Side-chain changes in a nanobody designed against a Caenispirillum response regulator receiver protein

Target, the response regulator receiver protein (possibly a single domain of it): MPSAAPSFPGLRVLLAEDNWSIALTMSTMLEDWGCTVVSVAADCASAEDLAATADADCAVLDIELLDGLCYSAAERAAARGMAVIFTSGYDTPPDLPPALRDTPWLVKPVAPAHLQRALQSLLETRNA

Starting binder, a nanobody (VHH): EVQLVESGGGLVRAGGSLRLSCAASLRRVELRNAVVGWFRQDPGKEREFVAAIRWSDGDTSYPDSVKGRFTISKDNARNAVYLQMNNLKPEDTAVYYCAVLARPPESGQIKHYWGQGTQVTVSS

Predicted starting complex, target first:
């Protein structure tokens, strides 16, 4: 069957994920939806650097990376105008900074429909 | 420019085996940091992850639906990845796609490449 038009044509995504097979799977899913994954970070230091420098519209960030909890990357991304989504193995945010309390939170394993819905919601908010 | 060429698909009876190949025209330095995988798609459904291998160390990943039946491997000399599919079932019928996630050393951007797909049909 022919595929529908992409859900997020040209959406530039910064991905932070330290599990390489999850990074491949999520990158593939995002590209299939029309996104461009501009970079993938595997640790908090890299995620923070990329949040400060990448030309991305949104960031999908695993909060637990190789070197710790990655809230600072999220704060930097948000400060630059990126829409932020967290992924995590926790169903409740550990020590969530107040500035990030409204950030969407997807519990791993992330169902494709849940990520797609979260992206749609964030883009509708940004365009409003 | 990168090309991914899949081969090895075809018609096979349930319980049979097929070996898919994916040859990549990536340079060795690009493959060094690459992850290569196979995905499959039934008509009208989402693309499903099947197998992946990290080029640098050969570490592999599989979903439960194929674990123990499918094996991904690589050939450094040919810049190729193989998917050995054993004990095939009718539900394995799909178009199988090769995918590469790579970061060339001169670029900060990840590049994601897809093959054109190869049909696998498993008959009862």
């Amino acid at each position: 069957m022919p595929s529908a038009a992409p859900s997020f044509p040209g959406l530039r995504v910064l991905l932070a994920e330290d599990n390489w097979s999850i990074a491949l799977t999520m990158s593939t899913m995002l590209e299939d939806w029309g996104c461009t994954v501009v970079s993938v970070a595997a640790d908090c230091a890299s995620a923070e650097d990329l949040a400060a420098t990448a030309d991305a519209d949104c960031a999908v960030l695993d909060i637990e990376l190789l070197d710790g909890l990655c809230y600072s990357a999220a704060e930097r991304a948000a400060a630059r105008g990126m829409a932020v989504i967290f992924t995590s193995g926790y169903d409740t945010p550990p020590d969530l900074p107040p500035a990030l309390r409204d950030t969407p939170w997807l519990v791993k394993p992330v169902a494709p429909a849940h990520l797609q819905r979260a992206l749609q919601s964030l883009l509708e908010t940004r365009n409003a | 420019e990168v090309q991914l060429v899949e081969s090895g698909g075809g018609l096979v009876r349930a319980g049979g085996s097929l070996r898919l190949s994916c040859a990549a025209s990536l340079r060795r330095v690009e493959l060094r940091n690459a992850v290569v995988g196979w995905f499959r798609q039934d008509p009208g459904k989402e693309r499903e992850f099947v197998a992946a291998i990290r080029w640098s160390d050969g570490d592999t990943s599989y979903p439960d639906s194929v674990k123990g039946r499918f094996t991904i491997s690589k050939d450094n000399a040919r810049n190729a990845v193989y998917l050995q599919m054993n004990n095939l079932k009718p539900e394995d019928t799909a178009v199988y796609y090769c995918a590469v996630l790579a970061r060339p050393p001169e670029s900060g951007q990840i590049k994601h490449y897809w093959g054109q797909g190869t049909q696998v049909t498993v008959s009862s």

The site comprised a helical face of the target, running from Trp20 through Leu24, Ser27 and Thr28 to Glu31, and a neighbouring loop containing Val40. In the starting design, the binder's CDR2 gathered around target Trp20, CDR1 and framework residues lay against the helix, and CDR3 reached both helix and loop. Residues are numbered sequentially along each chain, without an antibody numbering scheme. All structures and binding outcomes described here were predicted by computer, and none was measured. Each round altered the best design available at that point, called the parent.

Round 1. G37W+L101H changed the binder's Gly37 in CDR1, which had only grazed target Leu24, and Leu101 in CDR3, which had rested against target Leu24 and Ser27. The pair was predicted to be affinity-reducing, and the starting design remained the parent. The variant could not be placed reliably on the target. An indole may have been too large for the space at a glycine, or histidine too polar beside target Leu24, but the two effects were not separated.

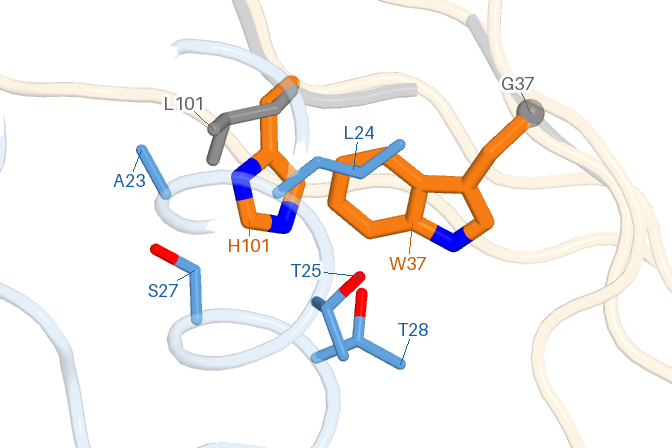
G37W+L101H laid onto the parent's pose, with old side chains in gray, new ones in orange, and target Ala23, Leu24, Thr25, Ser27 and Thr28 in blue. Each close-up shows one of several predicted models, with close polar atoms joined by dashes; the text counts only contacts that most of the models share.

Round 2. V35M replaced a CDR1 valine that had sat against target Trp20 and Leu24. The prediction was that binding would probably be compromised if this change were made, so the parent was kept. No dependable bound structure emerged. Both side chains are hydrophobic, which suggested that shape mattered, with a short, branched valine fitting better than a long, flexible methionine.

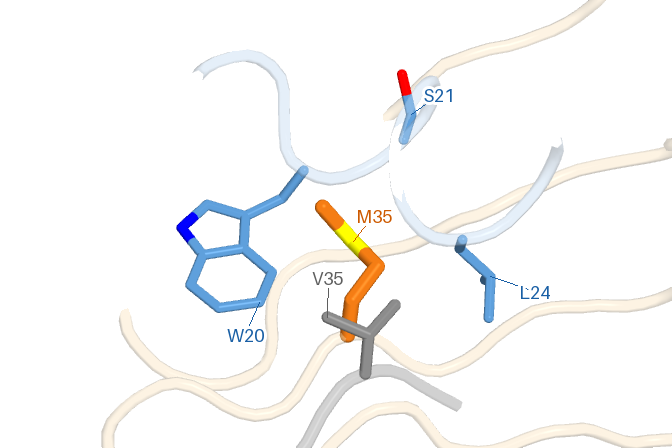
V35M beside target Trp20, Ser21 and Leu24.

Round 3. I53T+I110T altered Ile53 in CDR2, which had scarcely reached target Trp20, and Ile110 in CDR3, which had leaned on target Val40. The predicted binding outlook was positive, and the variant became the parent. Binder Thr53 stayed peripheral, whereas Thr110 kept the contact with target Val40 and added a hydrogen bond to its backbone. The framework also engaged further: its Glu46 hydrogen-bonded to target Trp33, the backbone of its Arg47 bonded to target Asp32, and its Phe49 met target Thr25. Threonine is branched like isoleucine but offers a hydroxyl to exposed loop backbone, a plausible source of the gain, although neither change was tested alone.

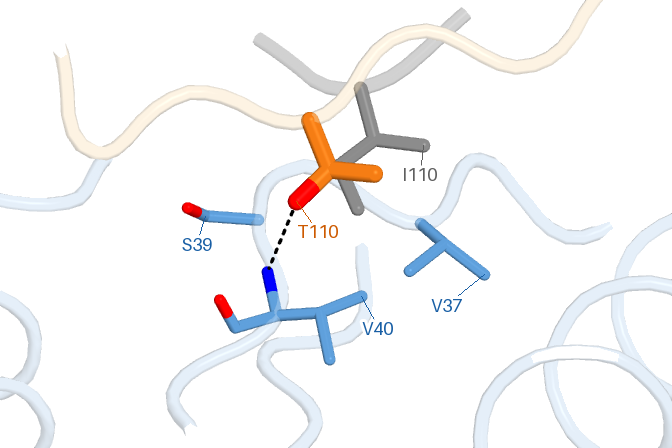
I110T beside target Val37, Ser39 and Val40.

Round 4. H112Y replaced a CDR3 histidine that had contacted target Leu24, Ser27, Thr28 and Glu31, with hydrogen bonds to Thr28 and Glu31. In this variant, predicted recognition of the target was far poorer, and the change was dropped. The binding mode was too uncertain to yield contacts. The histidine lay close against the helix, so the larger, rigid phenol ring probably lacked room.

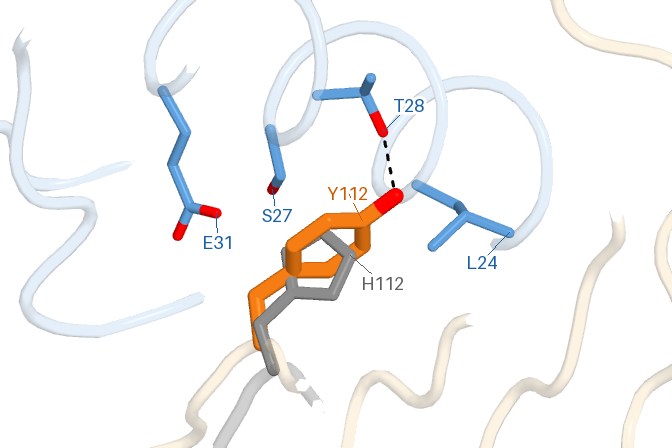
H112Y beside target Leu24, Ser27, Thr28 and Glu31.

Round 5. D59I changed a CDR2 aspartate that had both touched target Trp20 and hydrogen-bonded to it. On assessment, the binder was predicted to underperform the parent, which was retained. No trustworthy complex was obtained. The carboxylate had presumably accepted a hydrogen bond from the indole NH, something a hydrocarbon side chain cannot do.

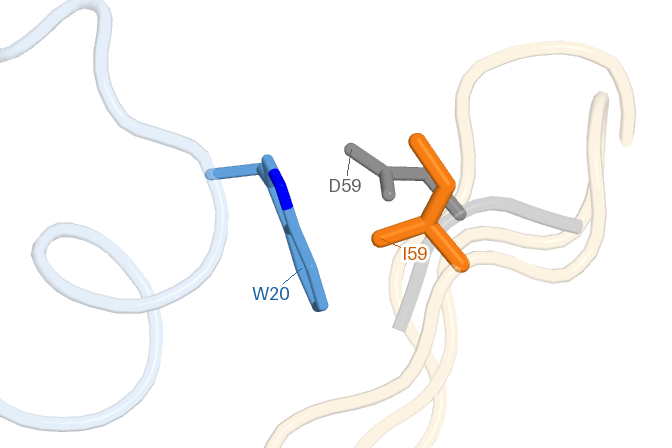
D59I beside target Trp20.

Round 6. R54L+T60Y changed CDR2 at Arg54, which had lain against target Trp20, and at Thr60, which had only brushed it. The expected effect was a much looser hold on the target, and neither change was kept. The variant found no convincing position on the target. Leucine may have lacked the reach and flat, charged tip that suit arginine to an indole ring, although the added tyrosine could also have contributed.

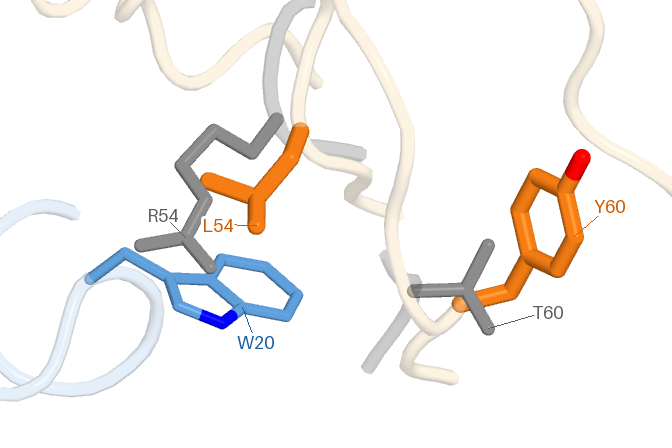
R54L+T60Y beside target Trp20.

Round 7. L101Y replaced the CDR3 leucine, which in this parent had contacted target Ala23 and Leu24. The change was computed to be roughly affinity-neutral and was not carried forward. Binder Tyr101 lay against target Leu24 and Ser27 and hydrogen-bonded to the serine. However, binder Val35 lost target Leu24, and binder Thr110 lost both its packing and its hydrogen bond with target Val40. The larger ring thus seemed to win a local interaction at the expense of others.

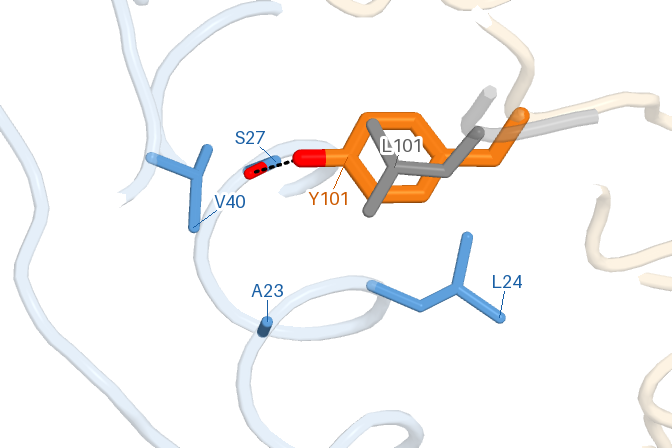
L101Y beside target Ala23, Leu24, Ser27 and Val40.

Round 8. G108V added a side chain at a CDR3 glycine that had made only glancing contact with target Ser39. The model indicated that binding would probably be about the same with this change, and the parent stood. Binder Val108 was just as marginal to target Ser39, suggesting that the position offered little surface for a hydrophobic group to cover.

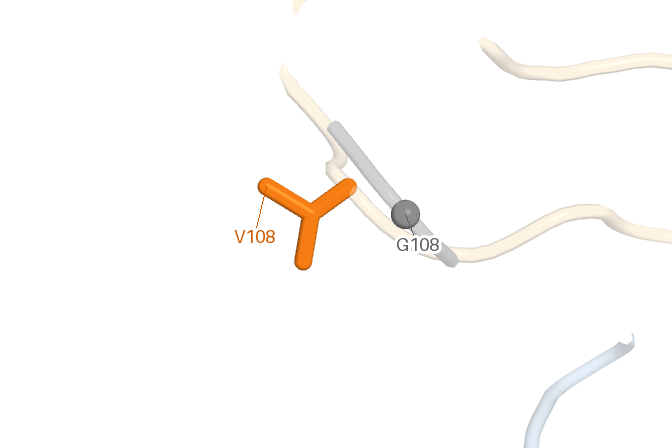
G108V, with no target residue near enough to be drawn.

Round 9. S61F+H112T altered binder Ser61, which had touched target Trp20, and binder His112, which had spanned the target helix from Leu24 to Glu31. The computed outlook for binding was negative, and the pair was set aside. New contacts could not be assigned with confidence. Phenylalanine may have crowded target Trp20, or threonine may have been too short to cover the helix, and the round did not distinguish these possibilities.

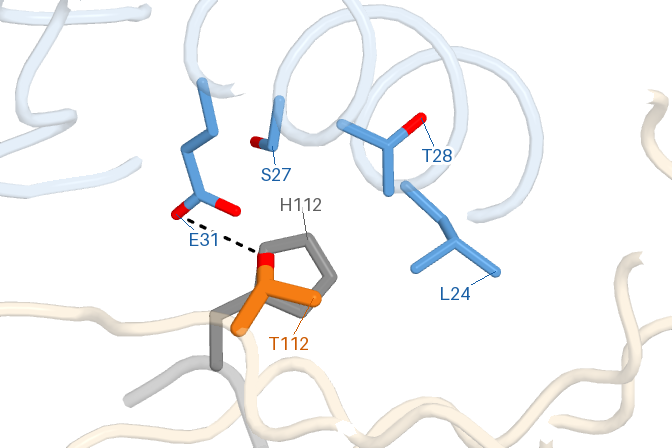
H112T beside target Leu24, Ser27, Thr28 and Glu31.

Round 10. R54I replaced only the CDR2 arginine that had rested on target Trp20. Recognition of the target was predicted to be far poorer in this variant, so the arginine stayed. No reliable bound arrangement was found. Together with round 6, this suggested that a branched aliphatic group could not stand in for arginine, perhaps because the guanidinium made a cation–π interaction with the indole.

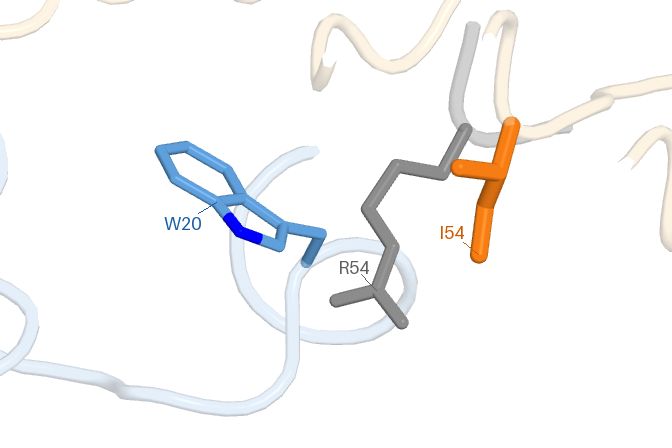
R54I beside target Trp20.

Round 11. T60Y+T110H changed binder Thr60, at the fringe of target Trp20, and binder Thr110, which had contacted target Val40 and bonded to its backbone. The variant was assessed as likely to underperform the parent and was discarded. Its placement on the target was unresolved. Histidine may have failed to reproduce threonine's close fit to the loop, but T60Y, never tested alone, could equally have been responsible.

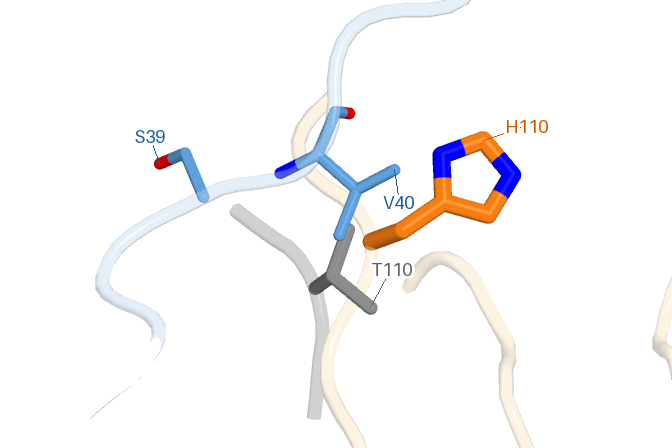
T110H beside target Ser39 and Val40.

Round 12. L101T+T110Q changed the CDR3 leucine that had covered target Ala23 and Leu24 and the CDR3 threonine bonded to target Val40. The modelled hold on the target became looser, and the parent was kept. Binder Thr101 barely reached target Leu24, and binder Gln110 only skimmed target Val40, without the hydrogen bond. Binder Val35 also lost target Leu24, and binder Phe39 and Phe49 lost target Thr25, although binder Glu46 gained packing against target Trp33. A shorter side chain at 101 and a longer, more mobile one at 110 together appeared to disturb the fit to both helix and loop.

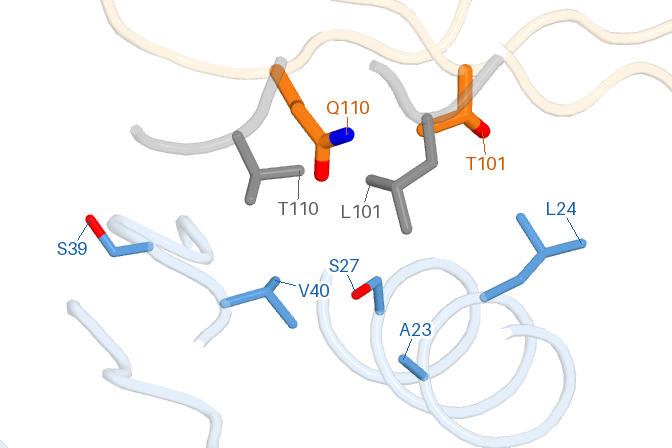
L101T+T110Q beside target Ala23, Leu24, Ser27, Ser39 and Val40.

Round 13. H112L replaced the CDR3 histidine that had touched target Leu24, Ser27, Thr28 and Glu31 and hydrogen-bonded to Thr28 and Glu31. The change was predicted to be affinity-enhancing and joined I53T+I110T in the new parent. Binder Leu112 lay against target Ser27 and Glu31 and made no hydrogen bonds, so the contacts alone did not explain the gain. The histidine's bonds may have done little to repay the cost of burying a polar ring, while leucine filled a similar space without that cost.

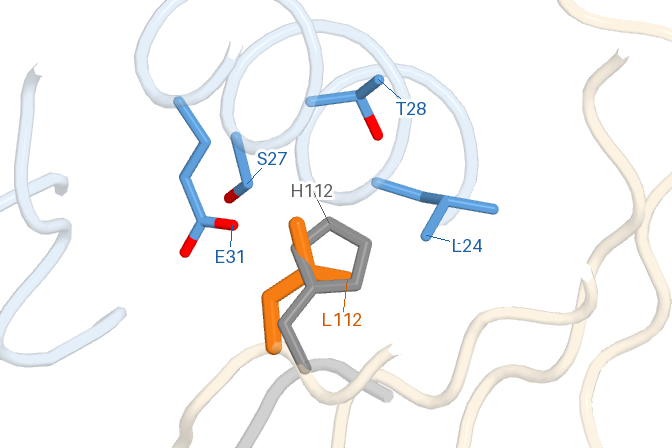
H112L beside target Leu24, Ser27, Thr28 and Glu31.

Round 14. S61T+L101V altered binder Ser61, which had adjoined target Trp20, and binder Leu101, which had rested on target Ala23 and Leu24. The prediction was that binding would be severely compromised if both changes were made, and neither was adopted. The complex could not be modelled with confidence. Although chemically conservative, both changes introduced branching next to the backbone, which might have crowded the tryptophan at position 61 or shortened the reach to the helix at 101.

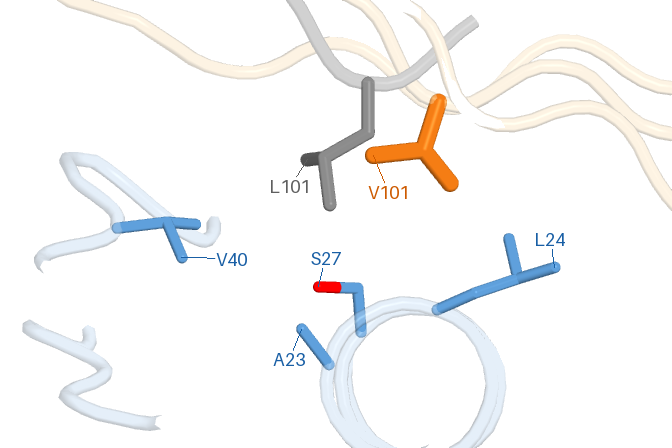
L101V beside target Ala23, Leu24, Ser27 and Val40.

Round 15. L101R+L112I replaced the CDR3 leucines that had contacted target Ala23 and Leu24, and target Ser27 and Glu31, respectively. The predicted binding outlook was negative, and both leucines stayed. Binder Arg101 retained only target Leu24, while binder Ile112 kept the same partners as leucine. Binder Ser61 gained a hydrogen bond to target Ser21, but binder Gln109 and Thr110 lost their packing against target Ser39 and Val40, and binder Trp114 lost its hydrogen bond to target Glu31. A long, charged residue on a nonpolar patch may have displaced CDR3, though the altered branching at 112 could have played a part.

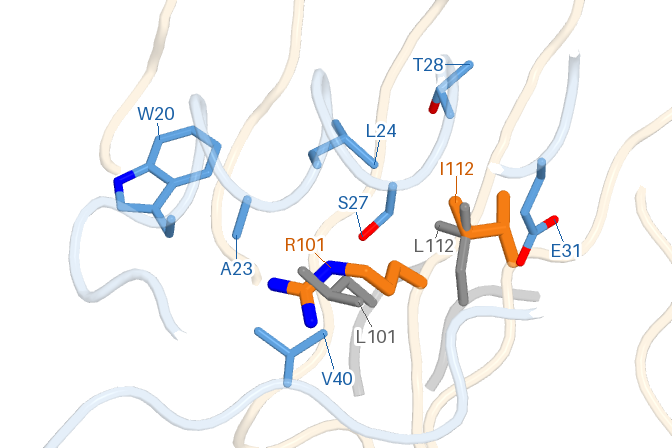
L101R+L112I beside target Trp20, Ala23, Leu24, Ser27, Thr28, Glu31 and Val40.

Round 16. D59E+K111L changed the CDR2 aspartate that had touched and hydrogen-bonded to target Trp20, and a CDR3 lysine that had hardly reached target Val38. In this variant, predicted recognition of the target was far better, and both changes were kept. Binder Glu59 preserved the interactions with target Trp20, and binder Leu111 settled against target Val38. In addition, binder Gln109 hydrogen-bonded to the backbone of target Val38, binder Arg47 formed a salt bridge with target Glu31, and binder Glu46 contacted target Asp32. Leucine probably suited the nonpolar valine better than lysine had, and the longer acid may have let the binder shift without releasing the tryptophan. Their separate contributions remained unknown.

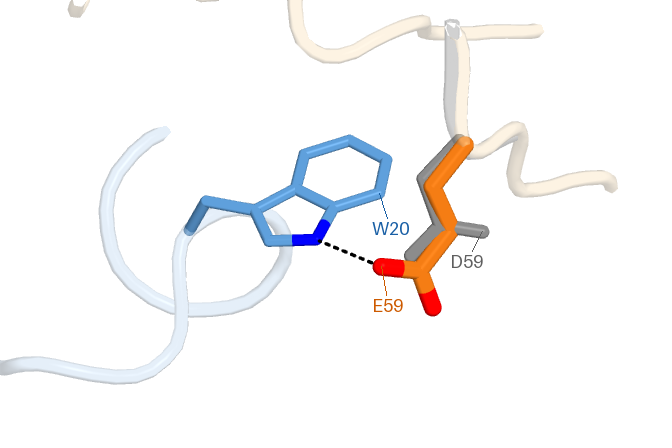
D59E beside target Trp20.

The best design overall came from round 16 and carried I53T+D59E+I110T+K111L+H112L. It was predicted to bind far better than the starting design, and its interface was modelled with confidence.

Final binder: EVQLVESGGGLVRAGGSLRLSCAASLRRVELRNAVVGWFRQDPGKEREFVAATRWSDGETSYPDSVKGRFTISKDNARNAVYLQMNNLKPEDTAVYYCAVLARPPESGQTLLYWGQGTQVTVSS

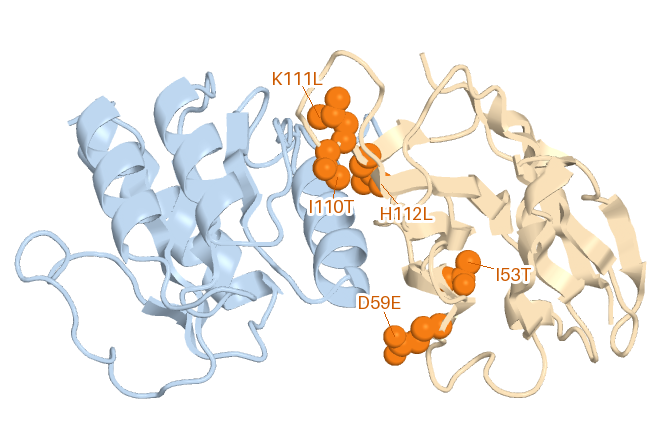
The whole final complex, with the target in pale blue, the binder in pale orange and the side chains that differ from the start as orange spheres.

Around target Trp20, the predictions favored a binder with a compact valine at 35, arginine at 54 and a hydrogen-bonding acid at 59 (glutamate in the best design), accompanied by the small Ala52 and Ser61. Methionine at 35 and isoleucine at 54 or 59 were each disfavored, so hydrophobicity alone did not appear to satisfy this tryptophan. Larger residues at 61 also fared poorly, though they were tried only alongside other changes.

Along the target helix, the predictions favored medium-sized nonpolar side chains, with binder Leu101 on target Ala23 and Leu24 and binder Leu112 on target Ser27, Thr28 and Glu31. Tyrosine was tolerated at 101 but strongly disfavored at 112, and every paired change involving either position lowered predicted binding. The binder's framework completed this surface through Phe39, Phe49 and Trp114, and through salt bridges from Arg47 to target Glu31 and Asp32. Binder Glu46 bonded to target Trp33 but sat near the like charge of target Asp32. None of these framework positions was varied.

At the target loop from Val38 to Val40, the predictions favored backbone hydrogen bonding combined with modest nonpolar contact, supplied by binder Gln109, Thr110 and Leu111, while valine at 108 made little difference. Variants with larger polar residues at 110, again tried only in pairs, were disfavored. Overall, the predictions favored a binder that held the tryptophan, the helix and the loop at once and avoided side chains that gained at one by giving up another.